Q: What is the target?

A: A DUF4345 domain-containing protein from Myxococcota, possibly just one domain of it.

Target sequence: MKPPHIAPLSQGLFYVATGLWPIIHLRSFEKVTGPKVDKWLVRTFGGLVAAVGATLIVGSLDKRPSRALRVLGIGSALALGAADLIYSLRGRISKAYLGDAAAEGAIAAAWALTRN

Q: And the site?

A: A mostly helical, largely nonpolar surface, faced by two helices of a 68-residue minibinder.

Starting binder: QLSPEIRSVVTGVADFMRSPVRGHFAANAPGGGEAAEKSAADEAEVLEPLDEIEEILFELMEEVERAA

This is the structural model for those sequences.
């Protein structure tokens, strides 16, 4: 069995975990990331993130990651990382999101190292 | 029966998520007594859902491997 592609597998598992977290137990999620005003929106976004994560997991098992998977992986990491930086530095969301920004940067870098 | 590589990635992701939680409670740990017990309970309340998520990740990967 060939080993899975680590960048999309790690990103996918992280997204499924973080997407499901507010759905399963919003209170603990809020303790880490700060209180949420529109809780239905948080859960809806979590479901979408989990779906992206599931796609990344499945694609990580393919012989070679597709171009579409690469766009999704890098694109979602940059979108989330940029939002984390902009809004946490503006004081609109918890500074805990700076931790996610670092993770998203590492994910994007990992994709760059797996080009071919 | 997950491969060691996949098992390692699942545990790695879960531990990465636990790390800032443990760091926060360690940095704010009271010196002892009832405050220390309450702080430990608060930490457990955050870590318990993460344990549940890790089990979900294991179950998901087992299903993905079976379907592959």
């Amino acid at each position: 069995m060939k080993p899975p592609h680590i960048a999309p597998l790690s990103q996918g598992l992280f997204y499924v975990a973080t997407g499901l977290w507010p759905i399963i137990h919003l209170r603990s999620f809020e303790k880490v990331t700060g209180p949420k005003v529109d809780k239905w929106l948080v859960r809806t976004f979590g479901g979408l993130v989990a779906a992206v994560g599931a796609t990344l997991i499945v694609g990580s098992l393919d012989k070679r990651p597709s171009r579409a998977l690469r766009v999704l992986g890098i694109g979602s990491a940059l979108a989330l990382g940029a939002a984390d930086l902009i809004y946490s530095l503006r004081g609109r969301i918890s500074k805990a999101y700076l931790g996610d920004a670092a993770a998203e940067g590492a994910i994007a870098a990992a994709w760059a190292l797996t080009r071919n | 029966q997950l491969s060691p590589e996949i098992r390692s990635v699942v545990t790695g992701v879960a531990d990465f998520m636990r790390s800032p939680v443990r760091g926060h409670f360690a940095a704010n740990a009271p010196g002892g007594g009832e405050a220390a017990e309450k702080s430990a309970a608060d930490e457990a309340e955050v870590l318990e859902p993460l344990d549940e998520i890790e089990e979900i990740l294991f179950e998901l990967m087992e299903e993905v491997e079976r379907a592959a």

All structures and binding effects here are computed, not measured. Each trial edits the best binder so far, called the template, and is compared with it.

Q: Do isoleucine in place of Met61 and proline in place of Val64 impair predicted binding?

A: Yes, severely. In the template's second helix, Met61 touches target Leu9, Leu13 and Ile57, and Val64 also meets that isoleucine. The variant has no reliable pose. Proline may disrupt the helix, but either edit could be responsible.

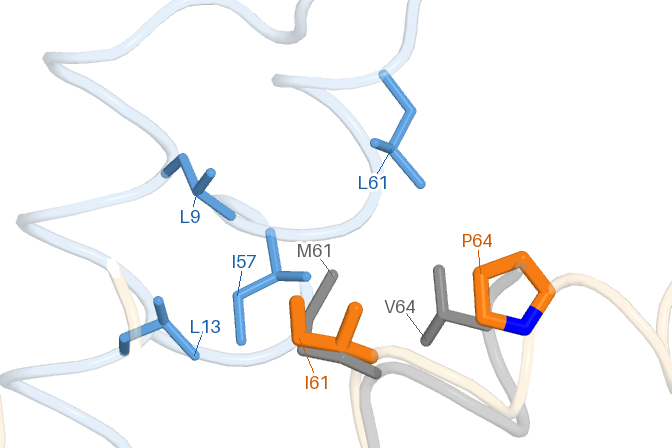
Isoleucine 61 and proline 64 near target Leu9, Leu13, Ile57 and Leu61, with old side chains gray, new ones orange and target residues blue. In every panel, a dashed line is a polar contact in that particular model; the description keeps to bonds found in a majority of the models.

Q: Would proline in place of Phe16 be worth keeping?

A: No, predicted binding declines sharply. From the first helix, Phe16 rests against target Phe14 and Ala103. Proline makes no lasting contact, and packing shifts elsewhere. Losing the aromatic ring and straining the helix probably both hurt.

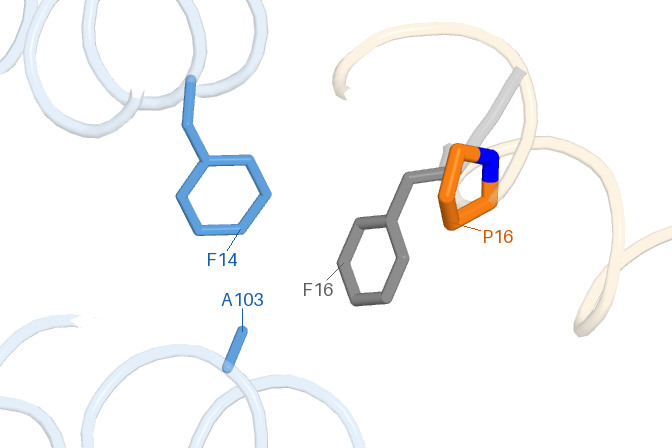
Proline in place of Phe16, with target Phe14 and Ala103.

Q: Are alanine in place of Val13 and threonine in place of Ile53 bad news?

A: Yes, modelled binding suffers badly. Val13, in the first helix, covers target Leu13 and Phe14; Ile53, in the second, covers target Ala17 and Trp21. No dependable pose emerges, perhaps because both replacements offer less nonpolar surface.

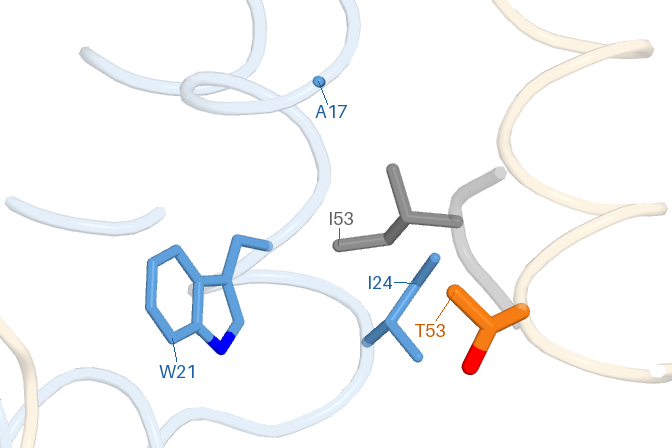
Threonine in place of Ile53, overlaid on the template's pose, with target Ala17, Trp21 and Ile24.

Q: Does phenylalanine in place of Met61 improve predicted binding?

A: No, it makes it much worse, leaving the pose uncertain. Both side chains are hydrophobic, so shape seems to matter: flexible methionine may fit among target Leu9, Leu13 and Ile57 where a rigid ring cannot.

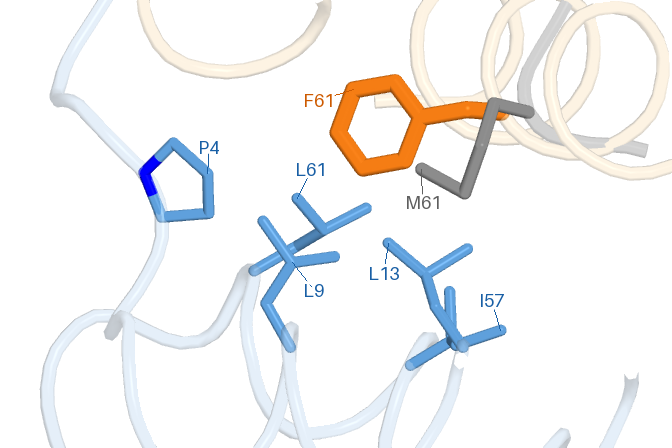
Phenylalanine in place of Met61, with target Pro4, Leu9, Leu13, Ile57 and Leu61.

Q: Does phenylalanine in place of Leu57 impair binding?

A: Yes, heavily, in the prediction. Leu57 sits in the second helix against target Leu13, Val16 and Ala17. Phenylalanine yields no reliable pose, suggesting little room for a larger side chain.

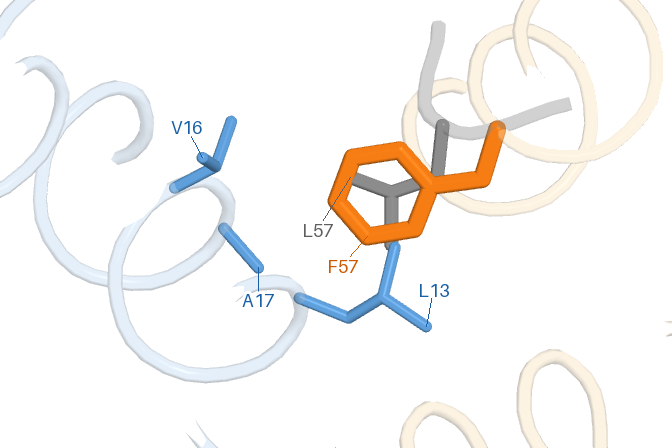
Phenylalanine in place of Leu57, with target Leu13, Val16 and Ala17.

Q: Would tyrosine in place of Leu50 be worth adopting?

A: No, expected binding falls steeply. Tyrosine touches target Trp21 from the second helix, as leucine does, but binder Met17 loses that tryptophan. The bigger ring may disturb their shared packing.

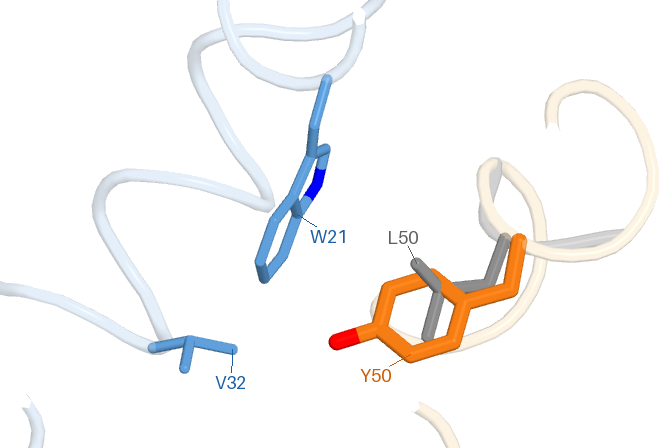
Tyrosine in place of Leu50, with target Trp21 and Val32.

Q: Do leucine in place of Val46 and arginine in place of Leu57 spell trouble?

A: Yes, predicted binding suffers greatly. Val46, in the second helix, contacts target Trp21, Lys31 and Val32; the variant has no trustworthy pose. Arginine's bulk and charge plausibly suit Leu57's nonpolar niche poorly, though the edits aren't separated.

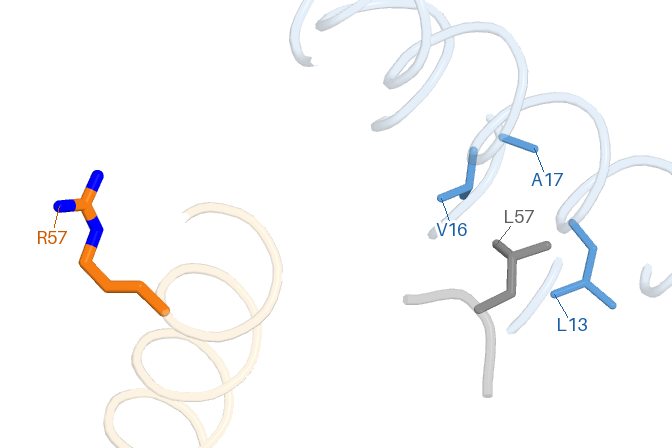
Arginine in place of Leu57, overlaid on the template's pose, with target Leu13, Val16 and Ala17.

Q: Do arginine in place of Ser8 and methionine in place of Glu65 improve predicted binding?

A: Yes, and both enter the template. In the first helix, neither Ser8 nor arginine steadily touches the target. Late in the second, Glu65 only grazes target Met1, whereas methionine lies against target Leu61. Extra nonpolar packing could explain the gain, but arginine may contribute indirectly.

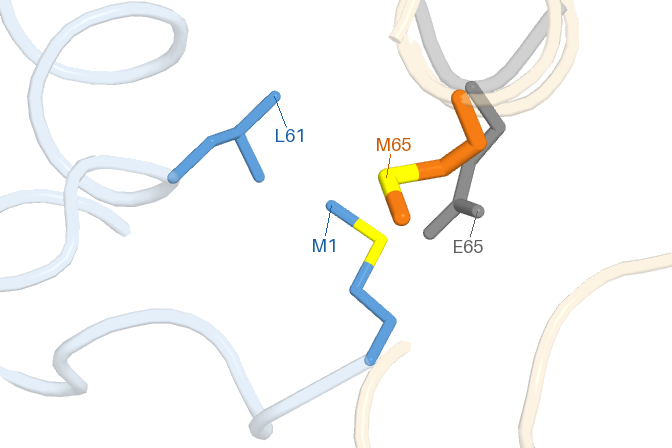
Methionine in place of Glu65, with target Met1 and Leu61.

Q: Do glutamate in place of Val46 and arginine in place of Leu50 impair binding?

A: Yes, predicted binding is far weaker. In this template Val46 meets target Ser28 and Lys31, and Leu50 meets target Trp21. No convincing pose remains. Despite the nearby lysine, this patch may favor compact nonpolar groups over charges.

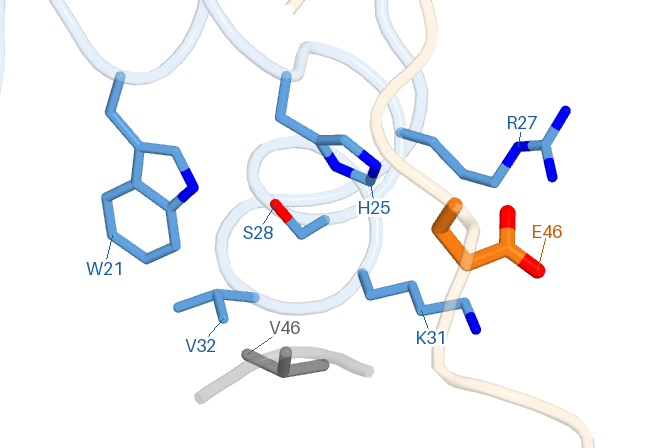
Glutamate in place of Val46, overlaid on the template's pose, with target Trp21, His25, Arg27, Ser28, Lys31 and Val32.

Q: Would phenylalanine in place of His24 be worth keeping?

A: Not especially; predicted binding barely changes, so the template stands. Neither ring, late in the first helix, makes sustained contact with the target.

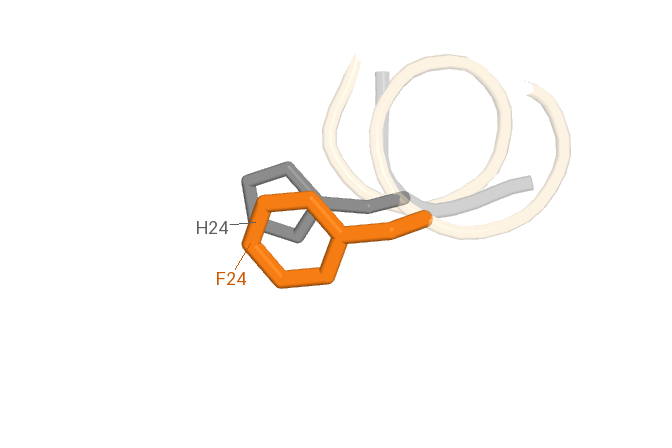
Phenylalanine in place of His24, with no target residue close enough to draw.

Q: Is alanine in place of Pro49 bad news?

A: No, good news: modelled binding rises, and alanine joins the template. Both residues touch target His25. Nearby, binder Asp42 gains target Lys31, while Val46 trades that lysine for target Trp21 and Val32. Alanine restores a backbone hydrogen-bond donor, which may help the second helix settle.

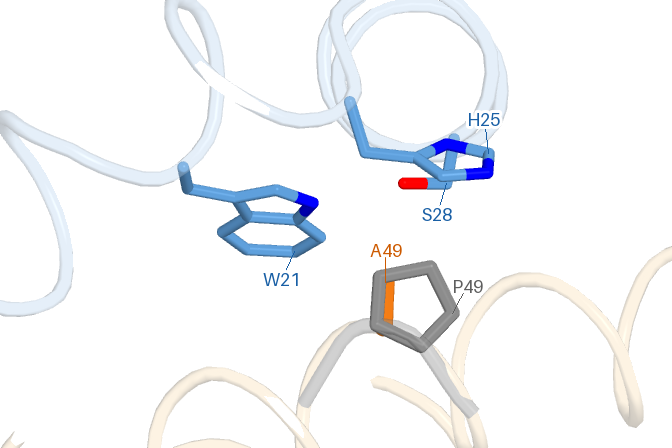
Alanine in place of Pro49, with target Trp21, His25 and Ser28.

Q: Do threonine in place of Val10 and phenylalanine in place of Leu57 improve predicted binding?

A: No, they make it far worse. Val10, in the first helix, and Leu57 both contact target Leu13, and the variant lacks a reliable pose. This phenylalanine already fares badly alone, so threonine's effect is unclear.

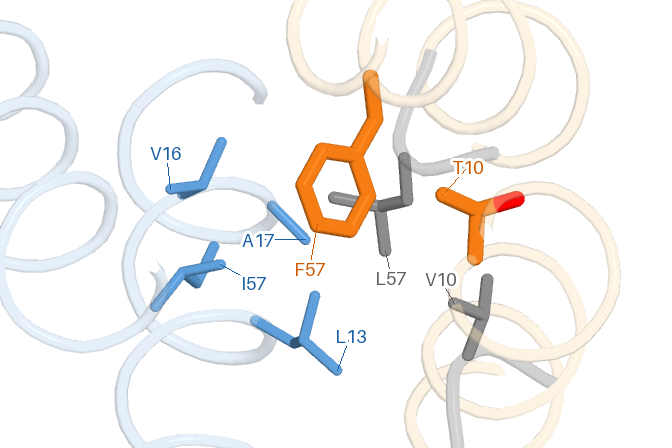
Threonine 10 and phenylalanine 57, with target Leu13, Val16, Ala17 and Ile57.

Q: Do methionine in place of Pro20 and phenylalanine in place of His24 impair predicted binding?

A: No, they improve it, and both are carried forward. Pro20 has no steady contact, and His24 merely brushes target Lys31. Methionine reaches target Gly99, and phenylalanine lies against target Val32 and Ala96. Phenylalanine alone is neutral on an earlier template, so removing proline may let the first helix bring it into reach, though Ala49 could also matter.

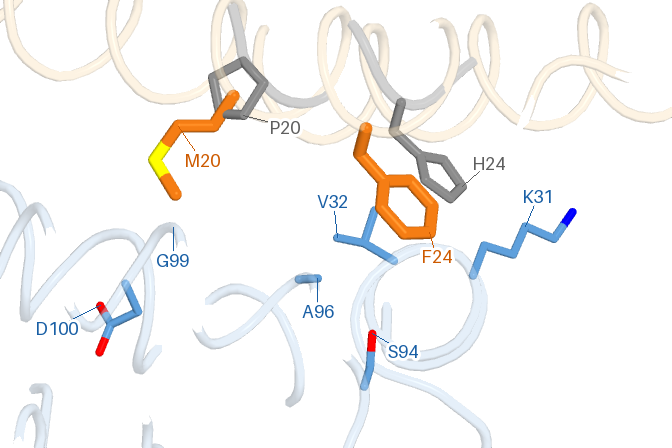
Methionine 20 and phenylalanine 24, with target Lys31, Val32, Ser94, Ala96, Gly99 and Asp100.

Q: Would tyrosine in place of Phe16 and isoleucine in place of Leu60 be worth adopting?

A: Not especially; expected binding is about level, and neither is kept. Tyrosine retains target Ala103 and hydrogen-bonds to the backbone of target Gly99, while target Phe14 passes to binder Met20. In the second helix, isoleucine only skims target Val16, which leucine packs against. Gains and losses may cancel.

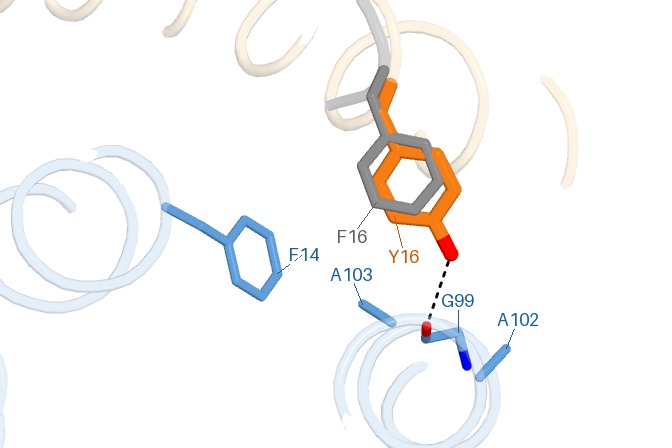
Tyrosine in place of Phe16, with target Phe14, Gly99, Ala102 and Ala103.

Q: Are tyrosine in place of Val9 and methionine in place of Val46 bad news?

A: Yes, predicted binding drops sharply. In the first helix, tyrosine keeps target Leu9 but exchanges target Ser10 and Leu13 for target Ile6. Methionine retains Val46's partners. Binder Phe24, Leu50 and Leu57 also lose contacts, suggesting that added bulk shifts the binder.

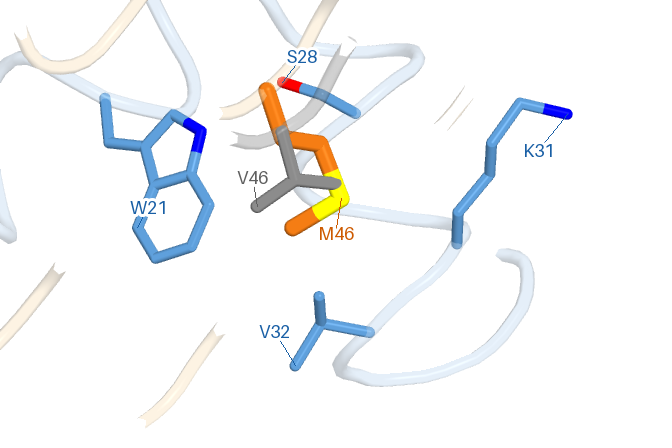
Methionine in place of Val46, with target Trp21, Ser28, Lys31 and Val32.

Q: Does glutamate in place of Val10 improve predicted binding?

A: No, it makes it much worse. Glutamate still touches target Leu13, but binder Val9 loses that leucine and binder Met17 loses target Trp21. A charge against this nonpolar surface probably unsettles the first helix.

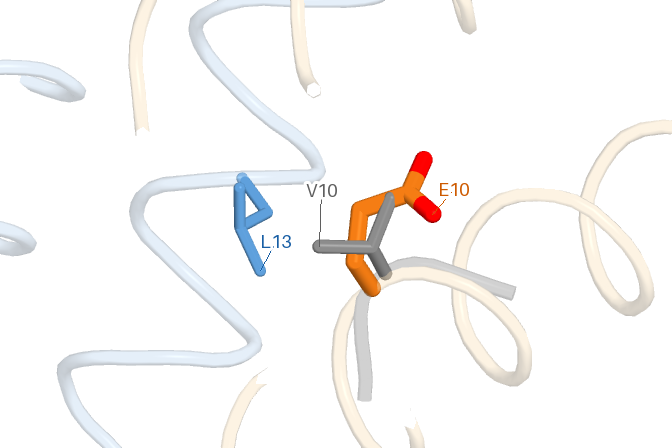
Glutamate in place of Val10, with target Leu13.

Q: Do glutamate in place of Phe24 and isoleucine in place of Val46 impair binding?

A: Yes, predicted binding is weaker. Glutamate keeps target Ala96 but loses target Val32. Isoleucine retains valine's contacts and adds target Lys31. Losing the ring's packing is a plausible cause, but neither edit is isolated.

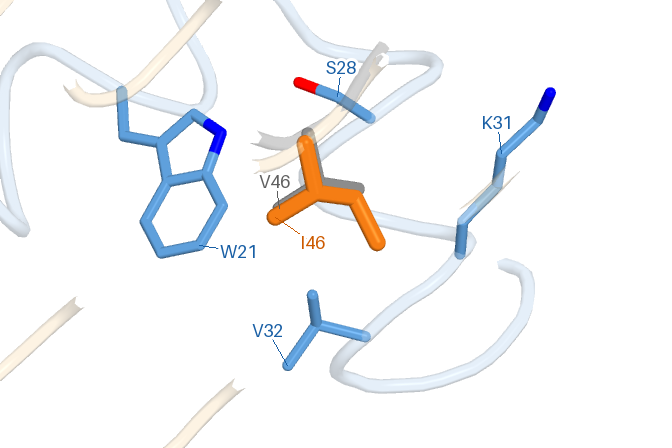
Isoleucine in place of Val46, with target Trp21, Ser28, Lys31 and Val32.

Q: Would histidine in place of Phe16 and arginine in place of Met61 be worth keeping?

A: No, computed binding declines steeply. Neither replacement holds a contact, leaving behind target Phe14 and Ala103 at one spot and target Leu9, Leu13 and Ile57 at the other. Binder Met65 also loses target Leu61. Both patches apparently prefer well-fitting hydrophobic partners.

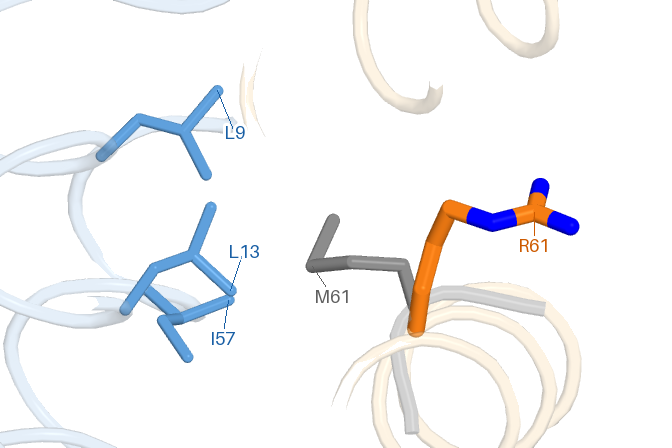
Arginine in place of Met61, with target Leu9, Leu13 and Ile57.

Q: Which design is best overall?

A: The template carrying Arg8, Met20, Phe24, Ala49 and Met65. It is predicted to bind far better than the start, with a confidently modelled interface.

Final binder: QLSPEIRRVVTGVADFMRSMVRGFFAANAPGGGEAAEKSAADEAEVLEALDEIEEILFELMEEVMRAA

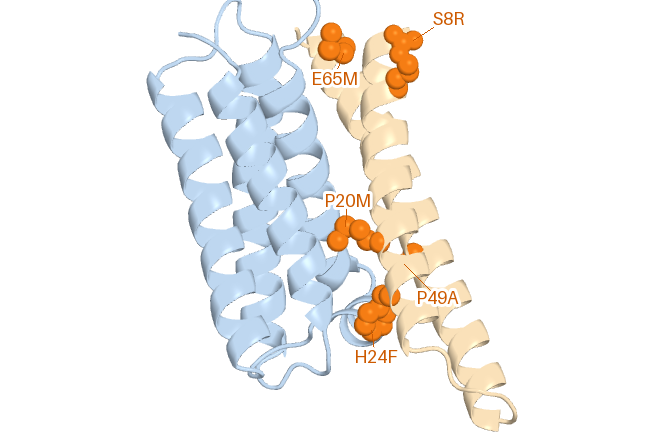
The final complex, target pale blue and binder pale orange, with side chains that differ from the start as orange spheres.

Q: What does this target want from a binder?

A: The predictions favor two closely fitted nonpolar helical faces. On the first, valines 9, 10 and 13 gather around target Leu13, Met17 meets target Trp21, and an aromatic residue at 16 covers target Ala103. Met20 and Phe24 together extend this face to target Gly99, Val32 and Ala96.

On the second, they favor aliphatic Val46, Leu50 and Ile53 around target Trp21, Leu57 against target Leu13, and flexible Met61 beside target Ile57, with Met65 reaching target Leu61. Alanine suits position 49. Charges sit at the rim, where binder Asp42 and Glu45 form salt bridges with target Lys31.

They disfavor proline at 16 or 49, charges within the nonpolar faces, and aromatic rings at 50, 57 or 61, where fit appears to count as much as hydrophobicity.